Changing a nanobody against a regulator of ribonuclease activity B domain-containing protein

The target was a regulator of ribonuclease activity B domain-containing protein, represented by this sequence: MEFPTDDNGQILAEMHQEGVDLNKSHTLDFFILFEKQADAEKFAKVISEDDLAPATKHQKCPDTGVFEVLVSIEMVPDHQLITDMENYLESIANPLNGYGDGWGILAE

The starting nanobody, numbered sequentially along the chain, was: QLQLVESGGGLVQAGGSLRLSCTASGSTHSMGWFRQGPGKEREFVAYINVYGGYTYYADSVKGRFTISRDNAKNTLYLQMNSLKSEDTAVYYCAARRFASSTFDVWGKGTRVTVSS

A model of the two together, with the target as the first chain:
């Protein structure tokens, strides 16, 4: 299986090598970082009202003190879909001083 | 198994500069630098997101330290300028693995000593 050469392609290649079945639907967590709790809460509220109805939670990272919003979406981890989702989430986050921090699949 | 190896520590005069490197054995999510000074608890120094476009610093190092990363080389850097005696510490590279909520991979550290 061949993967694009960008950061997301590299992540997918490593997951495949580790035995993740990329042809199945998974819960993907997308990470969005904020320095202010109020901005994280505003972003989480906007996303929770999205037609996709994604699950959201937000928390303060104990190691850094930075706030993060996890956006959980059930999807097949397709490179284009992931990249489009990251761009979409950042388009909402950036005006709120938020920044994307990648994505992952939680191991069960 | 992901491994992190720091290098670049040493003895430097106050006001001087030093550049630390951390090489990872594979791809990482976000990364950071932490430090532990003599008789102190480990403290956060600097954070960089997975793509390198967002950085965040502890107040004590803002304007003096710069974190950066080169994902093609799996390497994290810390440029330390205007060093002070209170910057004396063992500096640790740390990384989050994918889907981790905390930094769960740590290097063994590299010692930085700032002499007055």
């Amino acid at each position: 299986m061949e993967f694009p050469t960008d950061d997301n392609g590299q992540i997918l290649a490593e997951m495949h090598q580790e035995g993740v079945d990329l042809n199945k639907s998974h819960t993907l967590d997308f990470f969005i970082l904020f320095e202010k709790q109020a901005d994280a809460e505003k972003f989480a509220k906007v996303i929770s009202e999205d037609d996709l109805a994604p699950a959201t939670k937000h928390q303060k990272c104990p190691d850094t003190g930075v706030f993060e919003v996890l956006v959980s979406i059930e999807m097949v981890p397709d490179h284009q879909l992931i990249t489009d989702m990251e761009n979409y989430l950042e388009s909402i986050a950036n005006p709120l001083n938020g920044y994307g921090d990648g994505w992952g699949i939680l191991a069960e | 198994q992901l491994q992190l190896v720091e290098s670049g520590g040493g003895l430097v005069q106050a006001g001087g500069s030093l550049r630390l490197s951390c090489t990872a054995s594979g791809s990482t999510h976000s990364m950071g630098w932490f430090r532990q000074g003599p008789g102190k608890e480990r403290e956060f120094v600097a954070y960089i997101n997975v793509y390198g476009g967002y950085t965040y610093y502890a107040d004590s190092v803002k304007g003096r330290f710069t974190i950066s990363r080169d994902n093609a080389k799996n390497t994290l850097y810390l440029q330390m300028n205007s060093l002070k005696s209170e910057d004396t510490a063992v500096y640790y590279c740390a990384a989050r693995r994918f889907a981790s909520s905390t930094f769960d991979v740590w290097g063994k550290g590299t010692r930085v000593t700032v002499s007055s």

Binding was never measured, and all structures and outcomes here are computed predictions.

The first design made the binder change H29→Y, which was predicted to be neutral. Histidine had rested against target F31 and D101 and hydrogen-bonded to the D101 backbone. Tyrosine instead met target I11, G102 and W103 and bonded to the W103 backbone. The trade appeared even, and the starting sequence remained the baseline.

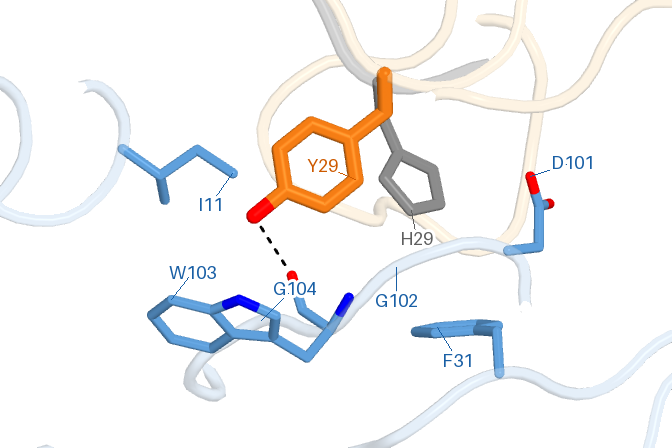
Binder H29→Y is shown with the old side chain in gray, the new one in orange, and target residues including I11, F31, D101 and W103 in blue. Here and below, any dashes link polar atoms that lie close in one sampled model; the text goes by what most predictions agree on, which may be fewer bonds.

With R96→V, the design underperformed in silico. Binder R96 had formed salt bridges with E68 and D101, acidic residues on the target's strands. Valine is short and uncharged and could supply neither, which may explain the decline, although the variant could not be placed reliably. Arginine stayed.

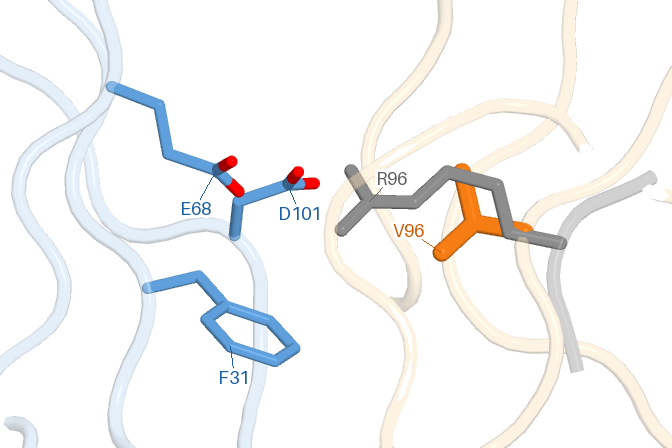
Binder R96→V is shown beside target F31, E68 and D101.

The modelled interface improved greatly with Y47→M + F98→Y. Binder Y47 had touched target L33 and T64 and hydrogen-bonded to D101, whereas the flexible methionine kept only the contact with T64, in a loop. At binder position 98, the ring moved from target I11 to G104 and I105. Elsewhere, binder H29 gained contacts with target G102 and W103, including a hydrogen bond to the W103 backbone, and binder Y54 lost its hydrogen bond to target E35. Neither change could be credited alone, and both entered the baseline.

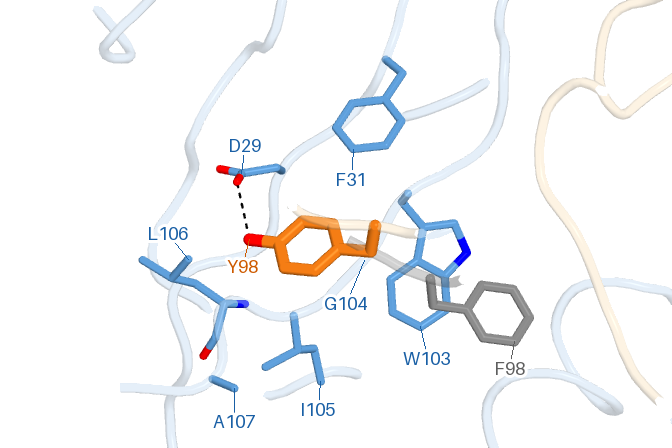
Binder F98→Y is shown with target residues including G104, I105 and L106.

The pair N49→Y + Y98→E was predicted to be deleterious and was discarded. Binder N49 had hydrogen-bonded to the backbone of target G100; the bulkier tyrosine lay against target L33, E68 and D101 and bonded to E68. Binder E98 touched target F31 and L106 but brought its negative charge close to target D29. The nanobody also shifted, losing hydrogen bonds from its S27 to target E14 and from its H29 to the target D101 backbone. Charge repulsion and added bulk were both plausible causes.

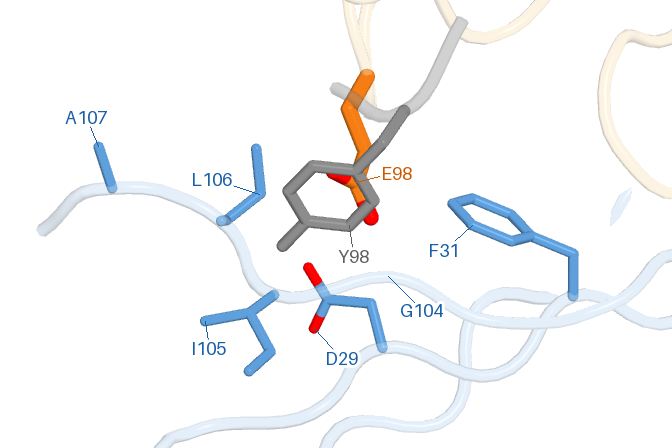
Binder Y98→E is shown with target residues including D29, F31 and L106.

Tried again on the current baseline, H29→Y was predicted to be beneficial and was kept. Tyrosine preserved histidine's contacts with target G102 and W103 and the bond to the W103 backbone. It gave up target F31 and the bond to the D101 backbone, but leaned on D101 and reached the helix residue I11. Binder S27 also gained contact with target I11, while binder R96 exchanged its salt bridge to target E68 for a hydrogen bond to the D101 backbone. Since the same change had been neutral earlier, its value apparently depended on the residues at binder positions 47 and 98.

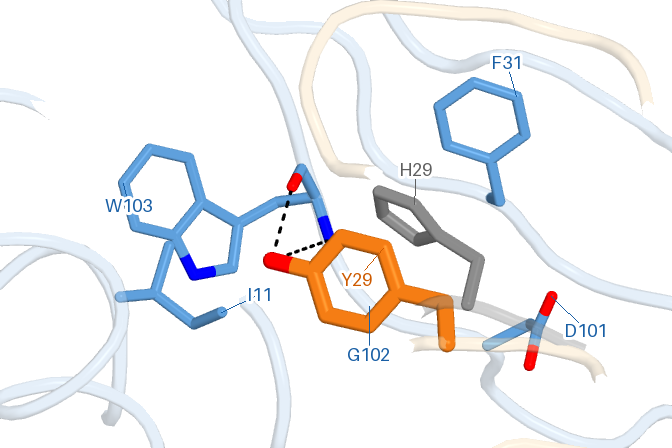
Binder H29→Y is shown among target I11, F31, D101, G102 and W103.

The design carrying Y29→S + N49→H underperformed severely in silico and was dropped. Serine removed the ring that had spanned target I11 and the strand from D101 to W103, and histidine replaced the amide that had bonded to the target G100 backbone. No dependable arrangement of the complex emerged, so the new contacts were unknown, and either change could have been responsible.

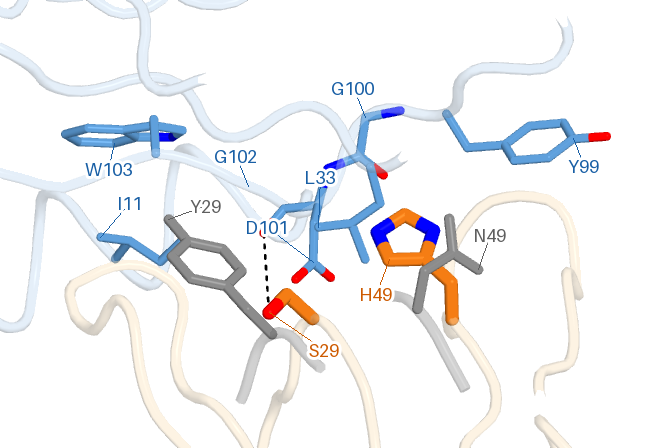
Binder Y29→S + N49→H is shown with target residues including I11, G100, D101 and W103.

After M47→S, the modelled interface deteriorated sharply. Binder M47 had by now settled against target T64 and V66, but serine only grazed T64, and binder S27 lost contact with target I11. A small polar side chain probably could not cover a patch that methionine and tyrosine had both reached. The baseline kept methionine.

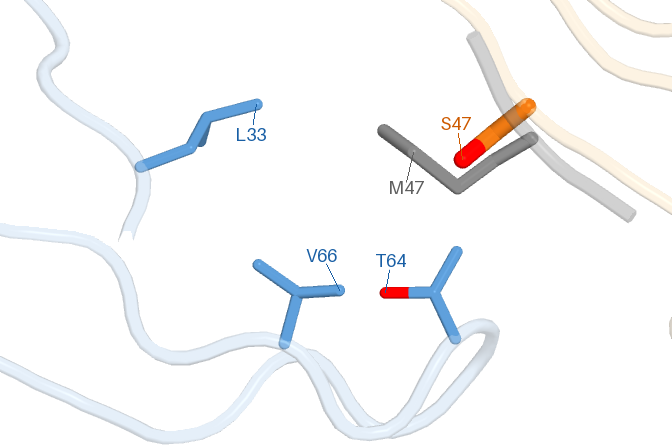
Binder M47→S is shown near target L33, T64 and V66.

The change V50→L was predicted to be very harmful. The backbone of binder residue 50 still hydrogen-bonded to target D101, but leucine did not nestle against that residue as valine had. Contacts of binder S27 with target I11 and binder M47 with target V66 also disappeared. Valine branches closer to the backbone than leucine does, and that compact shape may have suited the site. It was retained.

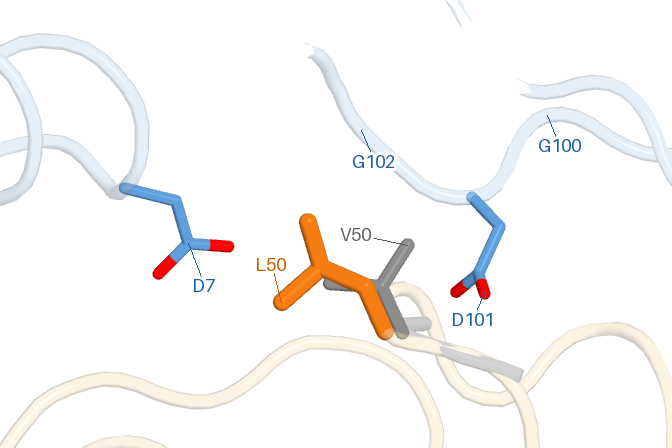
Binder V50→L is shown with target D7, G100, D101 and G102.

A design with Y51→R outperformed the baseline in silico and replaced it. Binder Y51 had only brushed target D7, and arginine made similarly marginal contact with the target helix residue E90, so the contacts explained little. A positive charge may simply have suited these acidic surroundings.

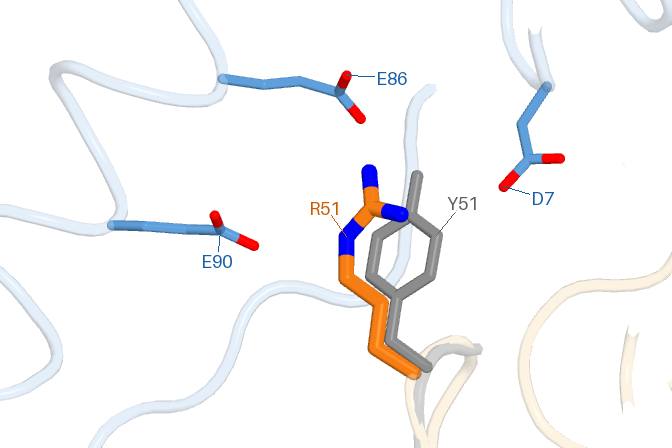
Binder Y51→R is shown near target D7, E86 and E90.

The reversion Y98→F was predicted to be helpful and was carried forward. In this baseline, binder Y98 lay against target I11 and M15 and hydrogen-bonded to E18 on the same helix. Phenylalanine, lacking the hydroxyl, lost that bond but added contact with target E14 and a backbone-to-backbone hydrogen bond with target I105. The plain ring seemed to seat better. This also suggested, without proving, that methionine had driven the earlier gain from Y47→M + F98→Y.

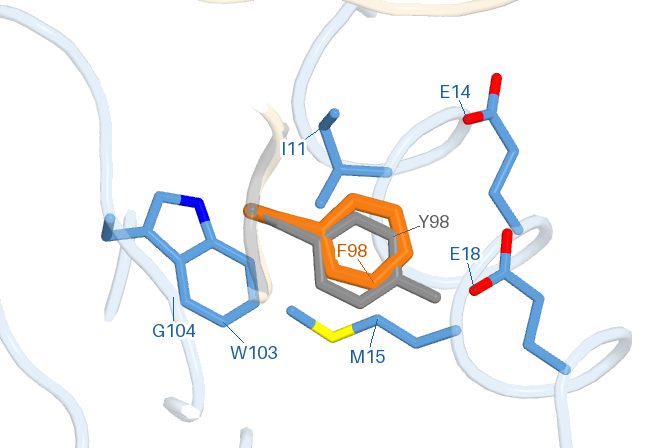
Binder Y98→F is shown with target residues including I11, E14, M15 and E18.

The modelled interface was about as good with S101→T as without it. Threonine kept serine's contact with target F31 and, with its extra methyl group, also reached target L106. The added contact brought no evident advantage, and the baseline kept serine.

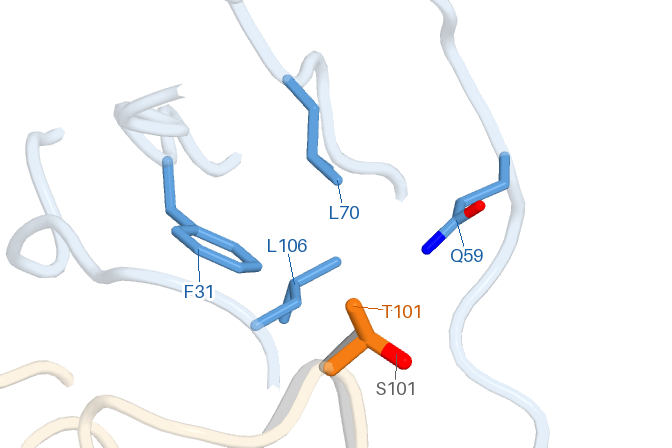
Binder S101→T is shown beside target F31, Q59, L70 and L106.

Together, R51→A + F103→W were predicted to be strongly deleterious. Binder R51 had by this stage formed a salt bridge with target E90, whereas alanine found no consistent partner. Binder F103 had fitted against target C61, D63 and T64, its backbone hydrogen-bonded to D63; the larger tryptophan lost C61 and that bond. Binder M47 also parted from target T64, binder T102 left target P62, and binder F98 lost its bond to target I105. Lost charge pairing and a poorer ring fit could each have contributed, and neither change was kept.

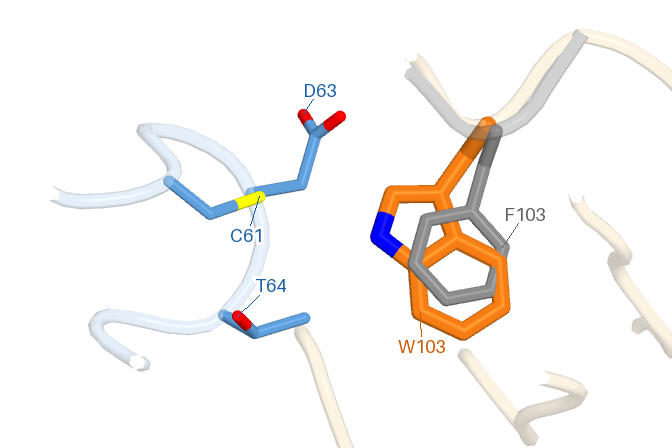
Binder F103→W is shown against target C61, D63 and T64.

With F98→S, the design underperformed in silico and was set aside. Serine scarcely reached target F31, and phenylalanine's contacts with target I11, E14, M15 and I105 were gone. Binder S27 moved its hydrogen bonding from target E14 to D7 and Q10, and binder R97 switched its salt bridge from target E18 to E14. These polar rearrangements apparently did not make up for the missing ring.

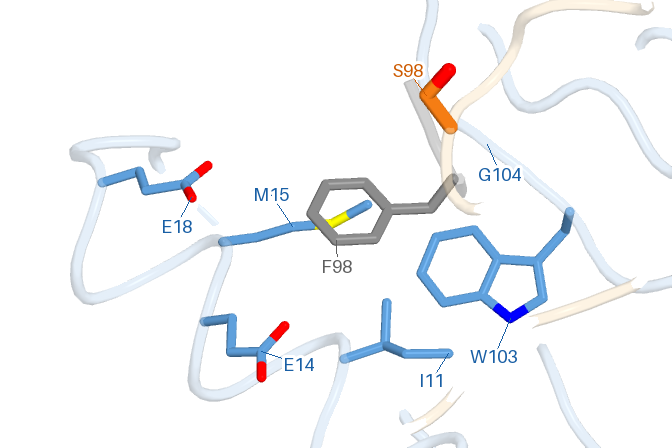
Binder F98→S is shown with target residues including I11, E14 and M15.

The modelled interface deteriorated greatly under Y56→W + R97→H, leaving the baseline as it was. Tryptophan touched target E35 and V66 just as tyrosine had. Histidine, shorter than arginine and mostly uncharged, lost the salt bridge to target E18 and made no lasting contact. Backbone hydrogen bonds from binder F98 to target I105 and binder F103 to target D63 vanished too, as did the contact of binder T102 with target P62. The lost charge was a plausible cause, but the larger ring at position 56 could not be ruled out.

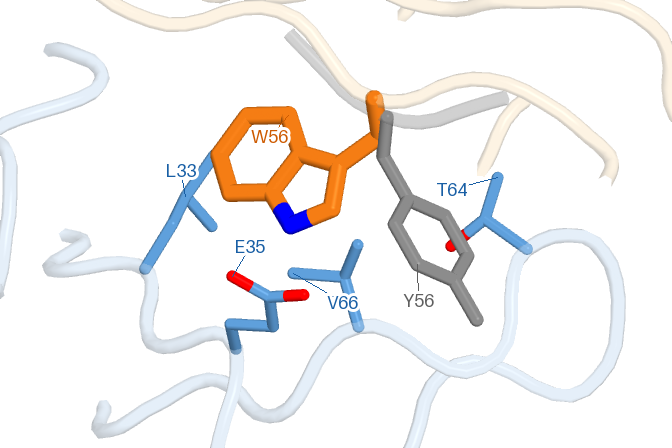
Binder Y56→W is shown with target L33, E35, T64 and V66.

The change F98→L was predicted to be highly deleterious and was rejected. Leucine held on to target I11 but lost E14, M15 and the backbone bond with I105. Although binder S101 gained a hydrogen bond to target Q59, binder S27 lost one to target E14 and binder R97 lost its salt bridge to target E18. Hydrophobic character alone thus seemed insufficient. Leucine may have fared worse than serine because S27 and R97 found no replacement partners.

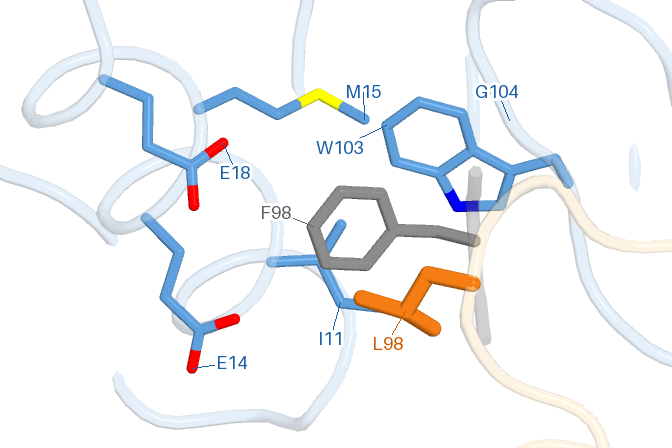
Binder F98→L is shown beside target residues including I11, E14, M15 and E18.

The change A99→M was predicted to be harmless but offered no gain, so alanine stayed. Both residues made the same backbone-to-backbone hydrogen bond with target A107, which presumably left little for the side chain to do.

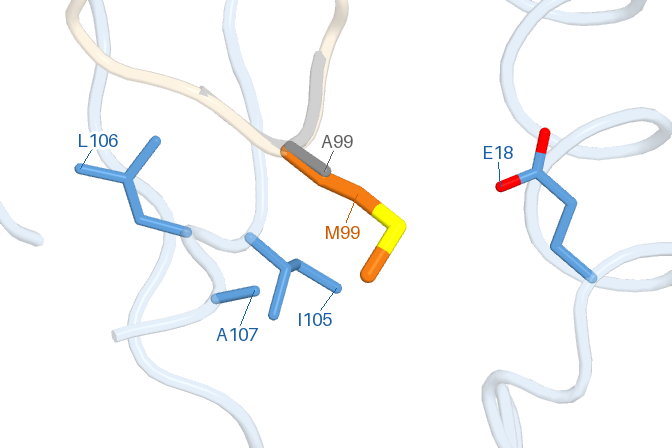
Binder A99→M is shown near target E18, I105, L106 and A107.

The best design overall carried H29→Y + Y47→M + Y51→R, far outperformed the starting nanobody in silico, and had a confidently predicted interface. Its sequence was: QLQLVESGGGLVQAGGSLRLSCTASGSTYSMGWFRQGPGKEREFVAMINVRGGYTYYADSVKGRFTISRDNAKNTLYLQMNSLKSEDTAVYYCAARRFASSTFDVWGKGTRVTVSS

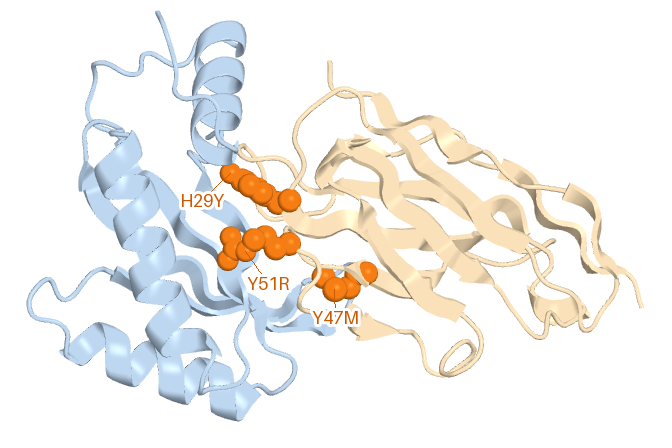
The whole complex is shown with the target in pale blue, the binder in pale orange, and the side chains from H29→Y + Y47→M + Y51→R as orange spheres.

The predictions favored a binder that gripped the target strand from G100 to W103, with binder S30, V50 and R96 bonding to target D101, binder N49 bonding to the target G100 backbone, and a tyrosine at binder position 29 linking that strand to target I11. Around this center, they favored phenylalanine at binder position 98 against the target's I11 to M15 helix and methionine at binder position 47 against target T64 and V66. The best model also held binder F103 against target C61, D63 and T64, and binder Y54 and Y56 against target E35 and V66, though these were never changed alone. Arginines at binder positions 51, 96 and 97 matched target E90, D101 and E18, respectively, with the evidence for position 97 coming only from a paired change.

The predictions tolerated threonine at binder position 101 and methionine at 99. They disfavored serine at 47, leucine at 50, valine at 96, and serine or leucine at 98, as well as the paired changes that replaced binder N49, brought glutamate near target D29, or removed an arginine while enlarging a ring to tryptophan.